# Minibinder variants against a peptidyl-prolyl cis-trans isomerase

The target was a eukaryotic peptidyl-prolyl cis-trans isomerase.

Target sequence: MNAATGRIVLDLFAGTHPKTSENFRQMCTGEAGFGYRGSTFHRVIPGFMNQAGAKGAGGSIYGGSFDDESFVHNHDEPFLLSMANSGPNTNSNQFFITVAPTPHLDNKHVVFGTVVEGEDVVMAINEAGTNGGRPRRQIHIVNAGELKD

Starting binder: MLSFKEKFERIEKMIEKDPKLAKNFKKMFRRQSALLSGEEFDPEEYSELDPLEGQIAYIKALIEANKDNPREQRVYEGLLEMLEKLFEEEEEEQ

Structure prediction before any mutation:
């Protein structure tokens, strides 16, 4: 099995989801003093999605969880960025990237972005998944940040 | 090109032709929703093969319904190959 090394570039829907996008952006840059750097993709299910999030307190840049900002975007194509949660209005920092349409998640999980570069990396990560979700090897987020353009 | 709503209606019709696959497809969707919402479910109520069969059925139907989008078709064909290999591995372990 090949190690998944490479870069994933995400475009955030900041126009419709400014609050959700800003949390994710700061979790990538680490400017709040915590974030995704050094975390892992801890749940990876082949044909479904790759899930990751920051370890520790499990909060957001807003101190705790925050509400579902909008469900205007559906899970109707592969390679969408969406928030994992613990039910309605419980977003913190856990996210997932889909590899297939997941309409059963519509109106339950906030879609706030899409993959614009590195779909092959997303797929390589997905290949390391298991039906139970625990990946066959550790998949690390070595670096994260913001591309300014 | 068909909208996703139109494609999904075709997918449901394809899967519903086989009641066992329809059952496994519904199990797969329910399991996936529970995992991402942190809901508890009893893993002993679910064979790991039932949701995996449902997912394979879903990807096969996506391939059939998505012939008008060659890029997505290639993605789904790759997923199918991966899922069928995983199904064979799980079968051998049981």

All structures and binding effects here were predicted by computation, not measured in a laboratory.

## Binder helices 1, 2 and 4

Under Q32V/E48S/V75M/M82Y, predicted affinity fell sharply from that of the starting design, which remained the incumbent. Originally, binder Q32 lay against target F48 and hydrogen-bonded to H104, while the backbone of binder E48 bonded to target N131. Binder V75 rested on target F79, and binder M82 on target P46, N126 and E127. The variant could not be placed reliably, so its contacts were unknown, although valine could not have kept the side-chain bond to H104.

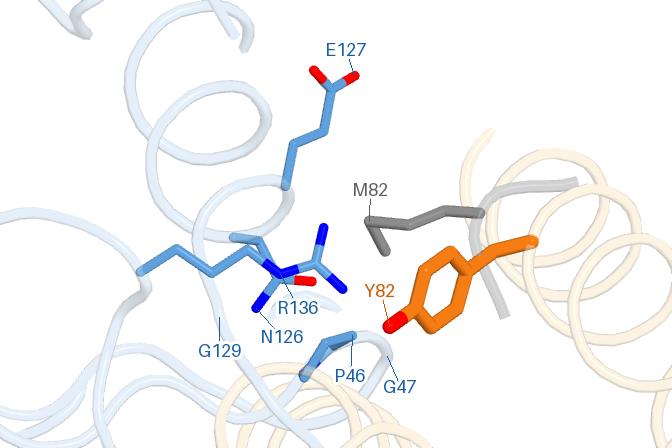
M82Y, with the variant laid onto the earlier pose near target P46, N126 and E127; in close-ups the old side chain is gray, the new one orange and the target blue. The close-ups each come from a single predicted structure, whose polar contacts are dashed; a bond that most other predictions lack is treated as absent in the text.

Carrying E72F, the binder was about level with the incumbent in modelled binding. Phenylalanine removed a negative charge beside target E77 and packed against both E77 and P78. Binder R71 also moved its salt bridge from target E119 to E77. Relieving the apparent repulsion brought no clear benefit, and the mutation was set aside.

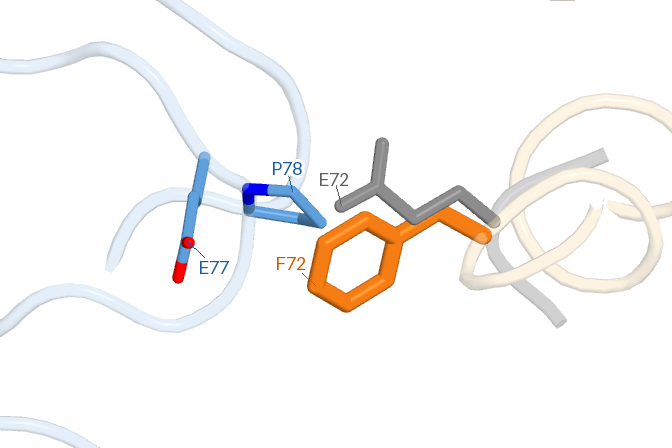
E72F beside target E77 and P78.

It would seem that F4W/R31Q/Q32N/L79V left predicted affinity much lower. Binder W4 kept the phenylalanine's partners, target D76, P101 and P103, but the other substitutions thinned the interface. Binder Q31 lost the hydrogen bond to the target N131 backbone, the shorter N32 no longer reached H104, and V79 kept target M123 while losing G47 and V99. Any of these losses could have contributed.

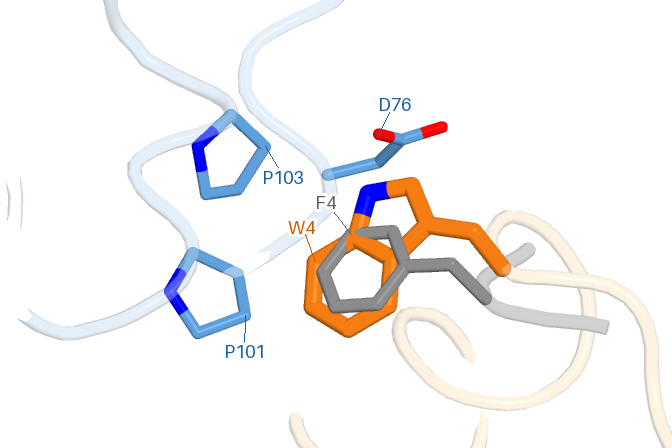
F4W with target D76, P101 and P103.

## Binder helices 3 and 4 near target G47

The next variant, E48A/I59Q/E72F/L79N, was a computed improvement and became the incumbent. Binder Q59 hydrogen-bonded to the backbone of target G47, which isoleucine had only grazed, while binder Q55 lost its own bond there. Binder N79 still lay against G47, gave up target M123 and bonded to the V99 backbone. Binder A48 kept its backbone bond to N131, and F72 again covered E77 and P78. Amide side chains can satisfy exposed backbone groups, which may have helped, but no single mutation could be credited.

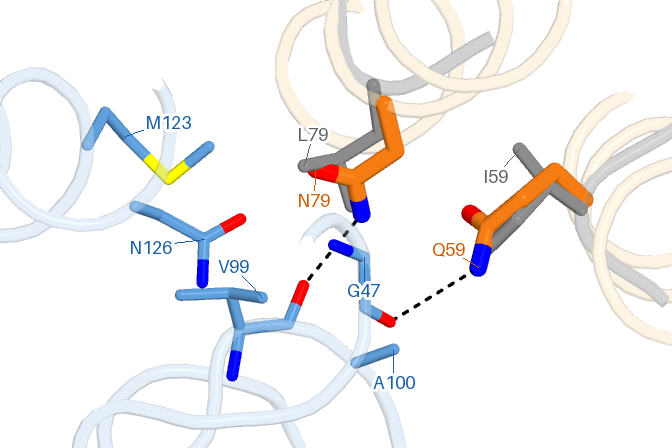
L79N and I59Q near target G47, V99 and A100.

Under Q55N, predicted affinity rose again, and the mutation was carried forward. In the incumbent, binder Q55 had hydrogen-bonded to the backbone of target P46, whereas the shorter asparagine only brushed P46 and G47. The contacts did not explain the gain.

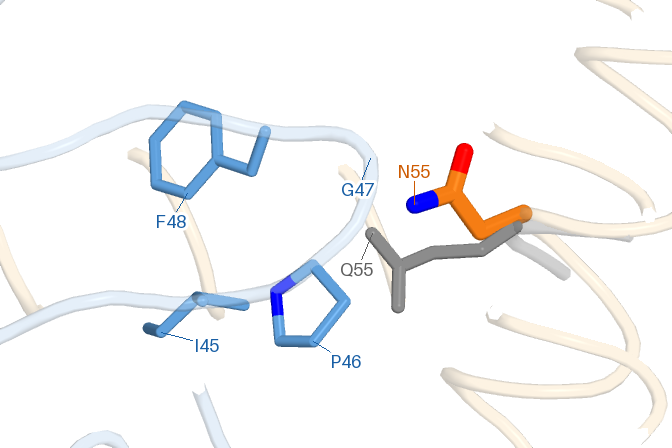
Q55N next to target P46 and G47.

## Binder helix 2 and the surface around target F48

Carrying L35T/L52E/L62H/Y76R, the binder was greatly impaired in modelled binding. Binder L35 had packed against target R43 and bonded to it through its backbone, while L52 had scarcely met the target. Binder L62 and Y76 had both covered target P101, with Y76 also reaching P78 and A100. No dependable pose emerged. Making several largely nonpolar contacts polar or charged at once was a plausible cause.

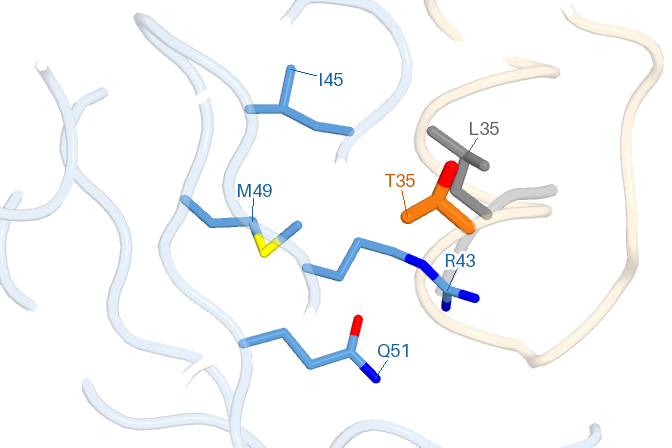
L35T with target R43, I45 and M49.

L36I/L62F/E89R/E90P appeared to leave predicted affinity far lower. Binder L36 had sat among target F48, M49, F96 and L105, with a backbone-to-backbone hydrogen bond to N85. Isoleucine picked up A84 and H109 but lost F48 and that bond, perhaps because its branch near the backbone fitted the pocket differently. Binder R89 gave up the salt bridge to target R136, a like charge. Binder F62 stayed on P101, and P90 made no lasting contact but may have disturbed its helix.

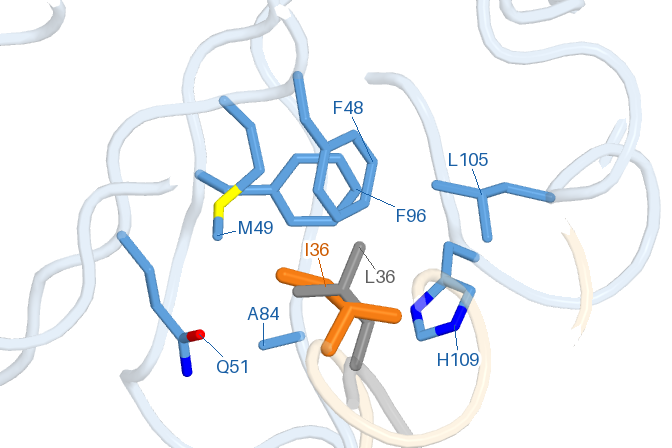
L36I among target F48, M49, A84, F96, L105 and H109.

The single mutation Q32L was a large computed regression from the incumbent. Leucine kept target F48 and added M49 and T102, but lost both packing and hydrogen bonding with H104. Binder M28 and F29 came onto F48 as binder L36 left it. The extra nonpolar contact apparently could not replace a glutamine long and polar enough to engage the histidine, a reading consistent with the earlier valine and asparagine variants.

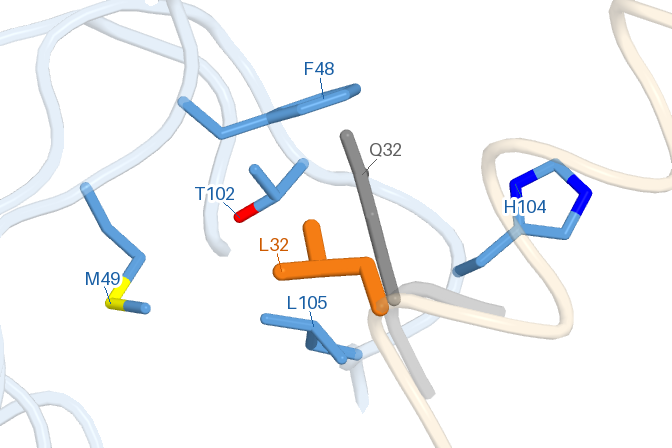
Q32L near target F48, M49, T102 and H104.

## Along binder helices 2 to 4

Under the reversion N79L, predicted affinity held roughly steady, so the incumbent kept N79. Leucine traded the bond to the target V99 backbone for packing against V99 and M123, while binder M82 and L83 gained contact with target P46 and G47, respectively. The site seemed to accept either solution, suggesting that L79N alone had not produced the earlier gain.

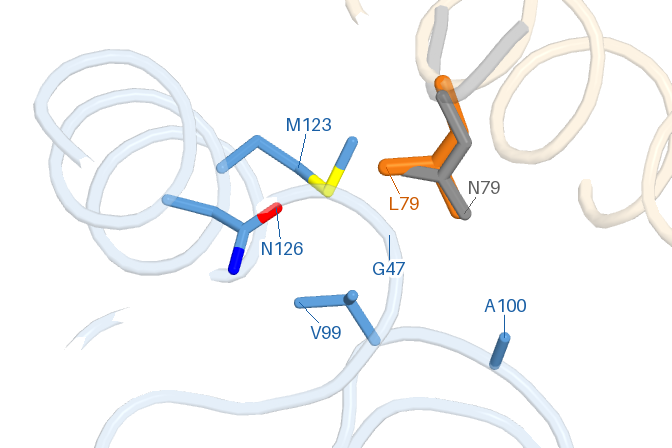
N79L with target G47, V99 and M123.

Carrying A48V, the binder was essentially unchanged in modelled binding, and alanine stayed. Both residues bonded to target N131 through the binder backbone, which probably explained why the side chain mattered little.

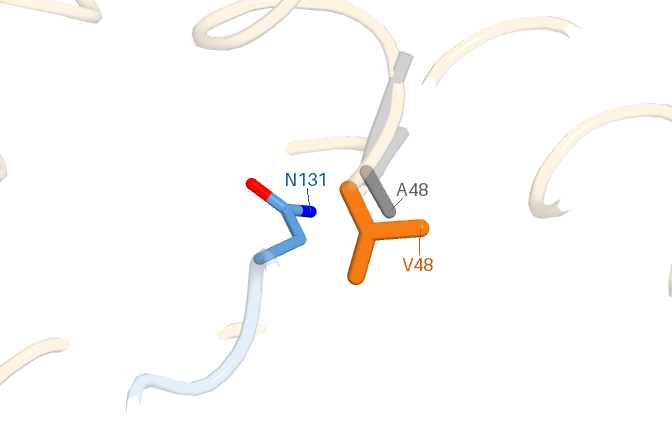
A48V beside target N131.

It would seem that R31L/L36M/Q59E/Y76S left predicted affinity about where it was, and the variant was not adopted. Binder M36 preserved the leucine's pocket contacts and N85 bond while adding target H109. Binder L31 lost the bond to N131, and S76 lost the tyrosine's packing on P78, A100 and P101. Binder Q59 had by then only skimmed G47 and A100, as did E59. Elsewhere, binder S33 bonded to target K108 and V75 reached P78. Gains may have offset losses, or R31 and Y76 may have contributed little.

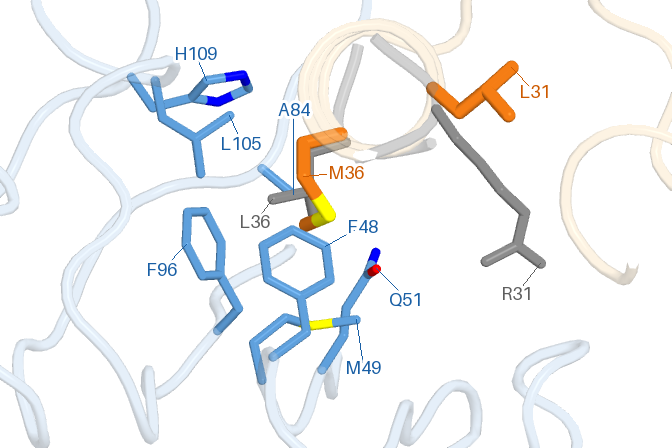
L36M and R31L, shown with target F48, M49, F96, L105 and H109.

L62N brought no clear computed change from the incumbent and was not retained. Asparagine lay against target P101 as leucine had, and binder V75 gained contact with P78. This position evidently did not require a hydrophobic side chain.

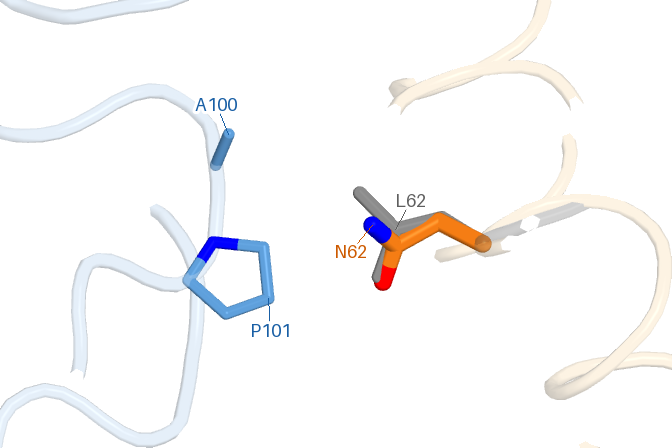
L62N beside target A100 and P101.

Under L35I/L62F/F72M/Y76F, predicted affinity dropped steeply. Binder I35 kept its interactions with target R43 and added I45, while F62 remained on P101. Binder M72 lost target E77, F76 lost P78 and A100, and binder F29 left target P103. The modest contact changes did not clearly explain so large a fall. Both L62F variants had fared badly and lost that F29 contact, hinting that the bulky ring shifted the binder, though it was never tested alone.

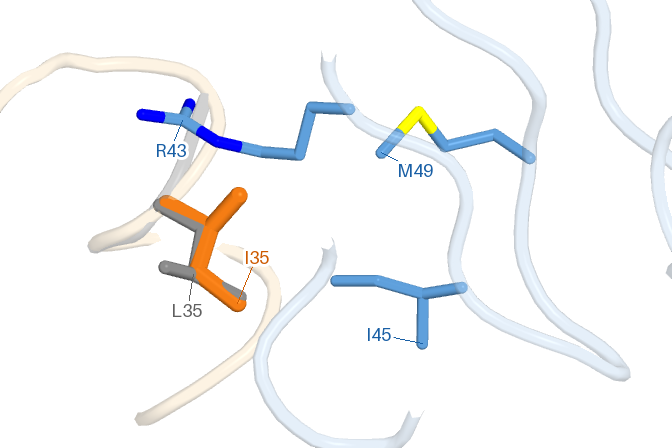
L35I with target R43, I45 and M49.

## The end of binder helix 2 and its loop

Carrying L36M/G38N/P51V/N69R, the binder was improved in modelled binding and became the incumbent. The flexible, unbranched M36 again added target H109 without giving up F48 or the N85 bond. Binder G38 had hardly touched target N85, whereas N38 packed against S86 and hydrogen-bonded to it. Binder V51 and R69 came only into glancing contact with target N131 and E77, respectively, and binder A48 lost its bond to N131. The added contacts at positions 36 and 38 offered a likely explanation, though neither was isolated.

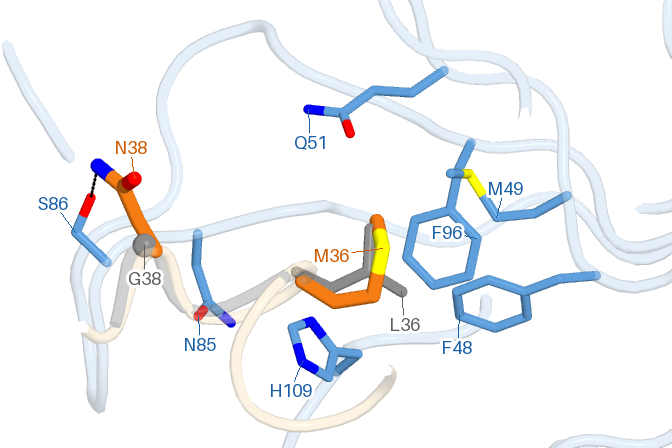
L36M and G38N with target F48, M49, N85, S86, F96 and H109.

F29W/L35D/N38Q/L83F appeared to leave predicted affinity much lower. Binder D35 formed a salt bridge with target R43, W29 kept P103 and H104, and F83 added G47 to its contact with P46. However, the longer Q38 lost the bond to target S86, binder M36 lost its bond to N85, and binder S37 lost its bond to H109. The new charge pair seemingly could not compensate for loosening this stretch.

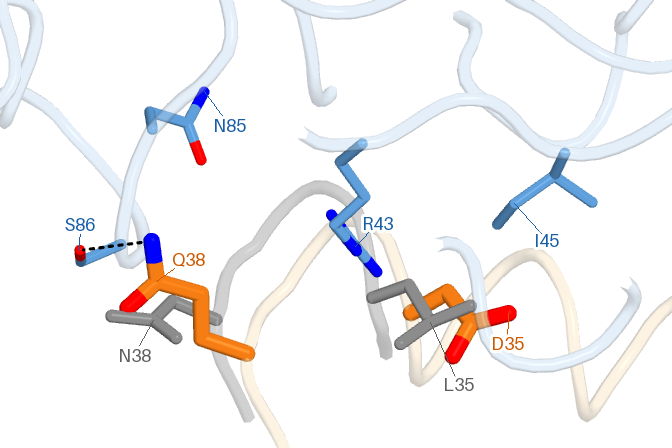
L35D and N38Q near target R43, I45, N85 and S86.

## The whole interface

The best design carried L36M/G38N/E48A/P51V/Q55N/I59Q/N69R/E72F/L79N. It was predicted to bind far better than the starting design, with a confidently modelled interface.

Final binder: MLSFKEKFERIEKMIEKDPKLAKNFKKMFRRQSALMSNEEFDPEEYSALDVLEGNIAYQKALIEANKDRPRFQRVYEGNLEMLEKLFEEEEEEQ

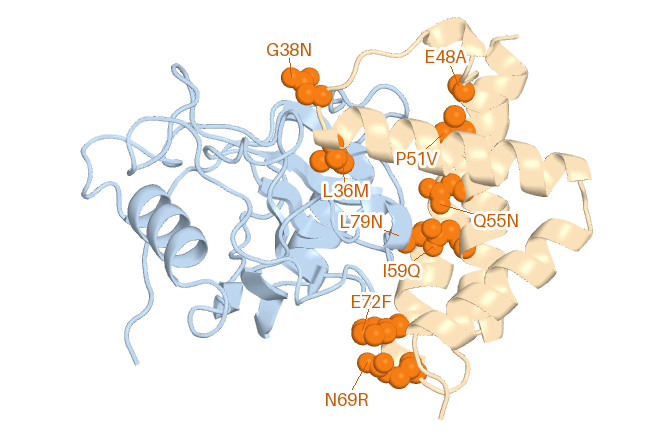
The final complex, with the target pale blue, the binder pale orange and side chains that differ from the start as orange spheres.

The predictions favored a closely fitted binder helix 2. The clearest preference was for glutamine at position 32, packed on target F48 and bonded to H104. Methionine or leucine suited position 36, in the pocket of target F48, M49, F96 and L105. Around it, the best design held binder L35 against target R43, S37 bonded to H109 and N38 bonded to S86.

Farther out, the favored design placed binder F4, F8 and F29 on target P103, L83 and L86 on target P46, and R71 and E89 opposite target E119 and R136, although none was tested alone. Asparagine was preferred to glutamine at binder position 55. Positions 62 and 79 accepted leucine or asparagine, position 48 alanine or valine, and position 72 glutamate or phenylalanine.

The predictions argued most directly against leucine at binder position 32. Shortening that residue, replacing L35, introducing I36 or F62, and reversing the charge at 89 also accompanied large predicted losses, but only in combination with other mutations. Extra contacts were a poor guide when the hydrogen bonds around helix 2 were lost.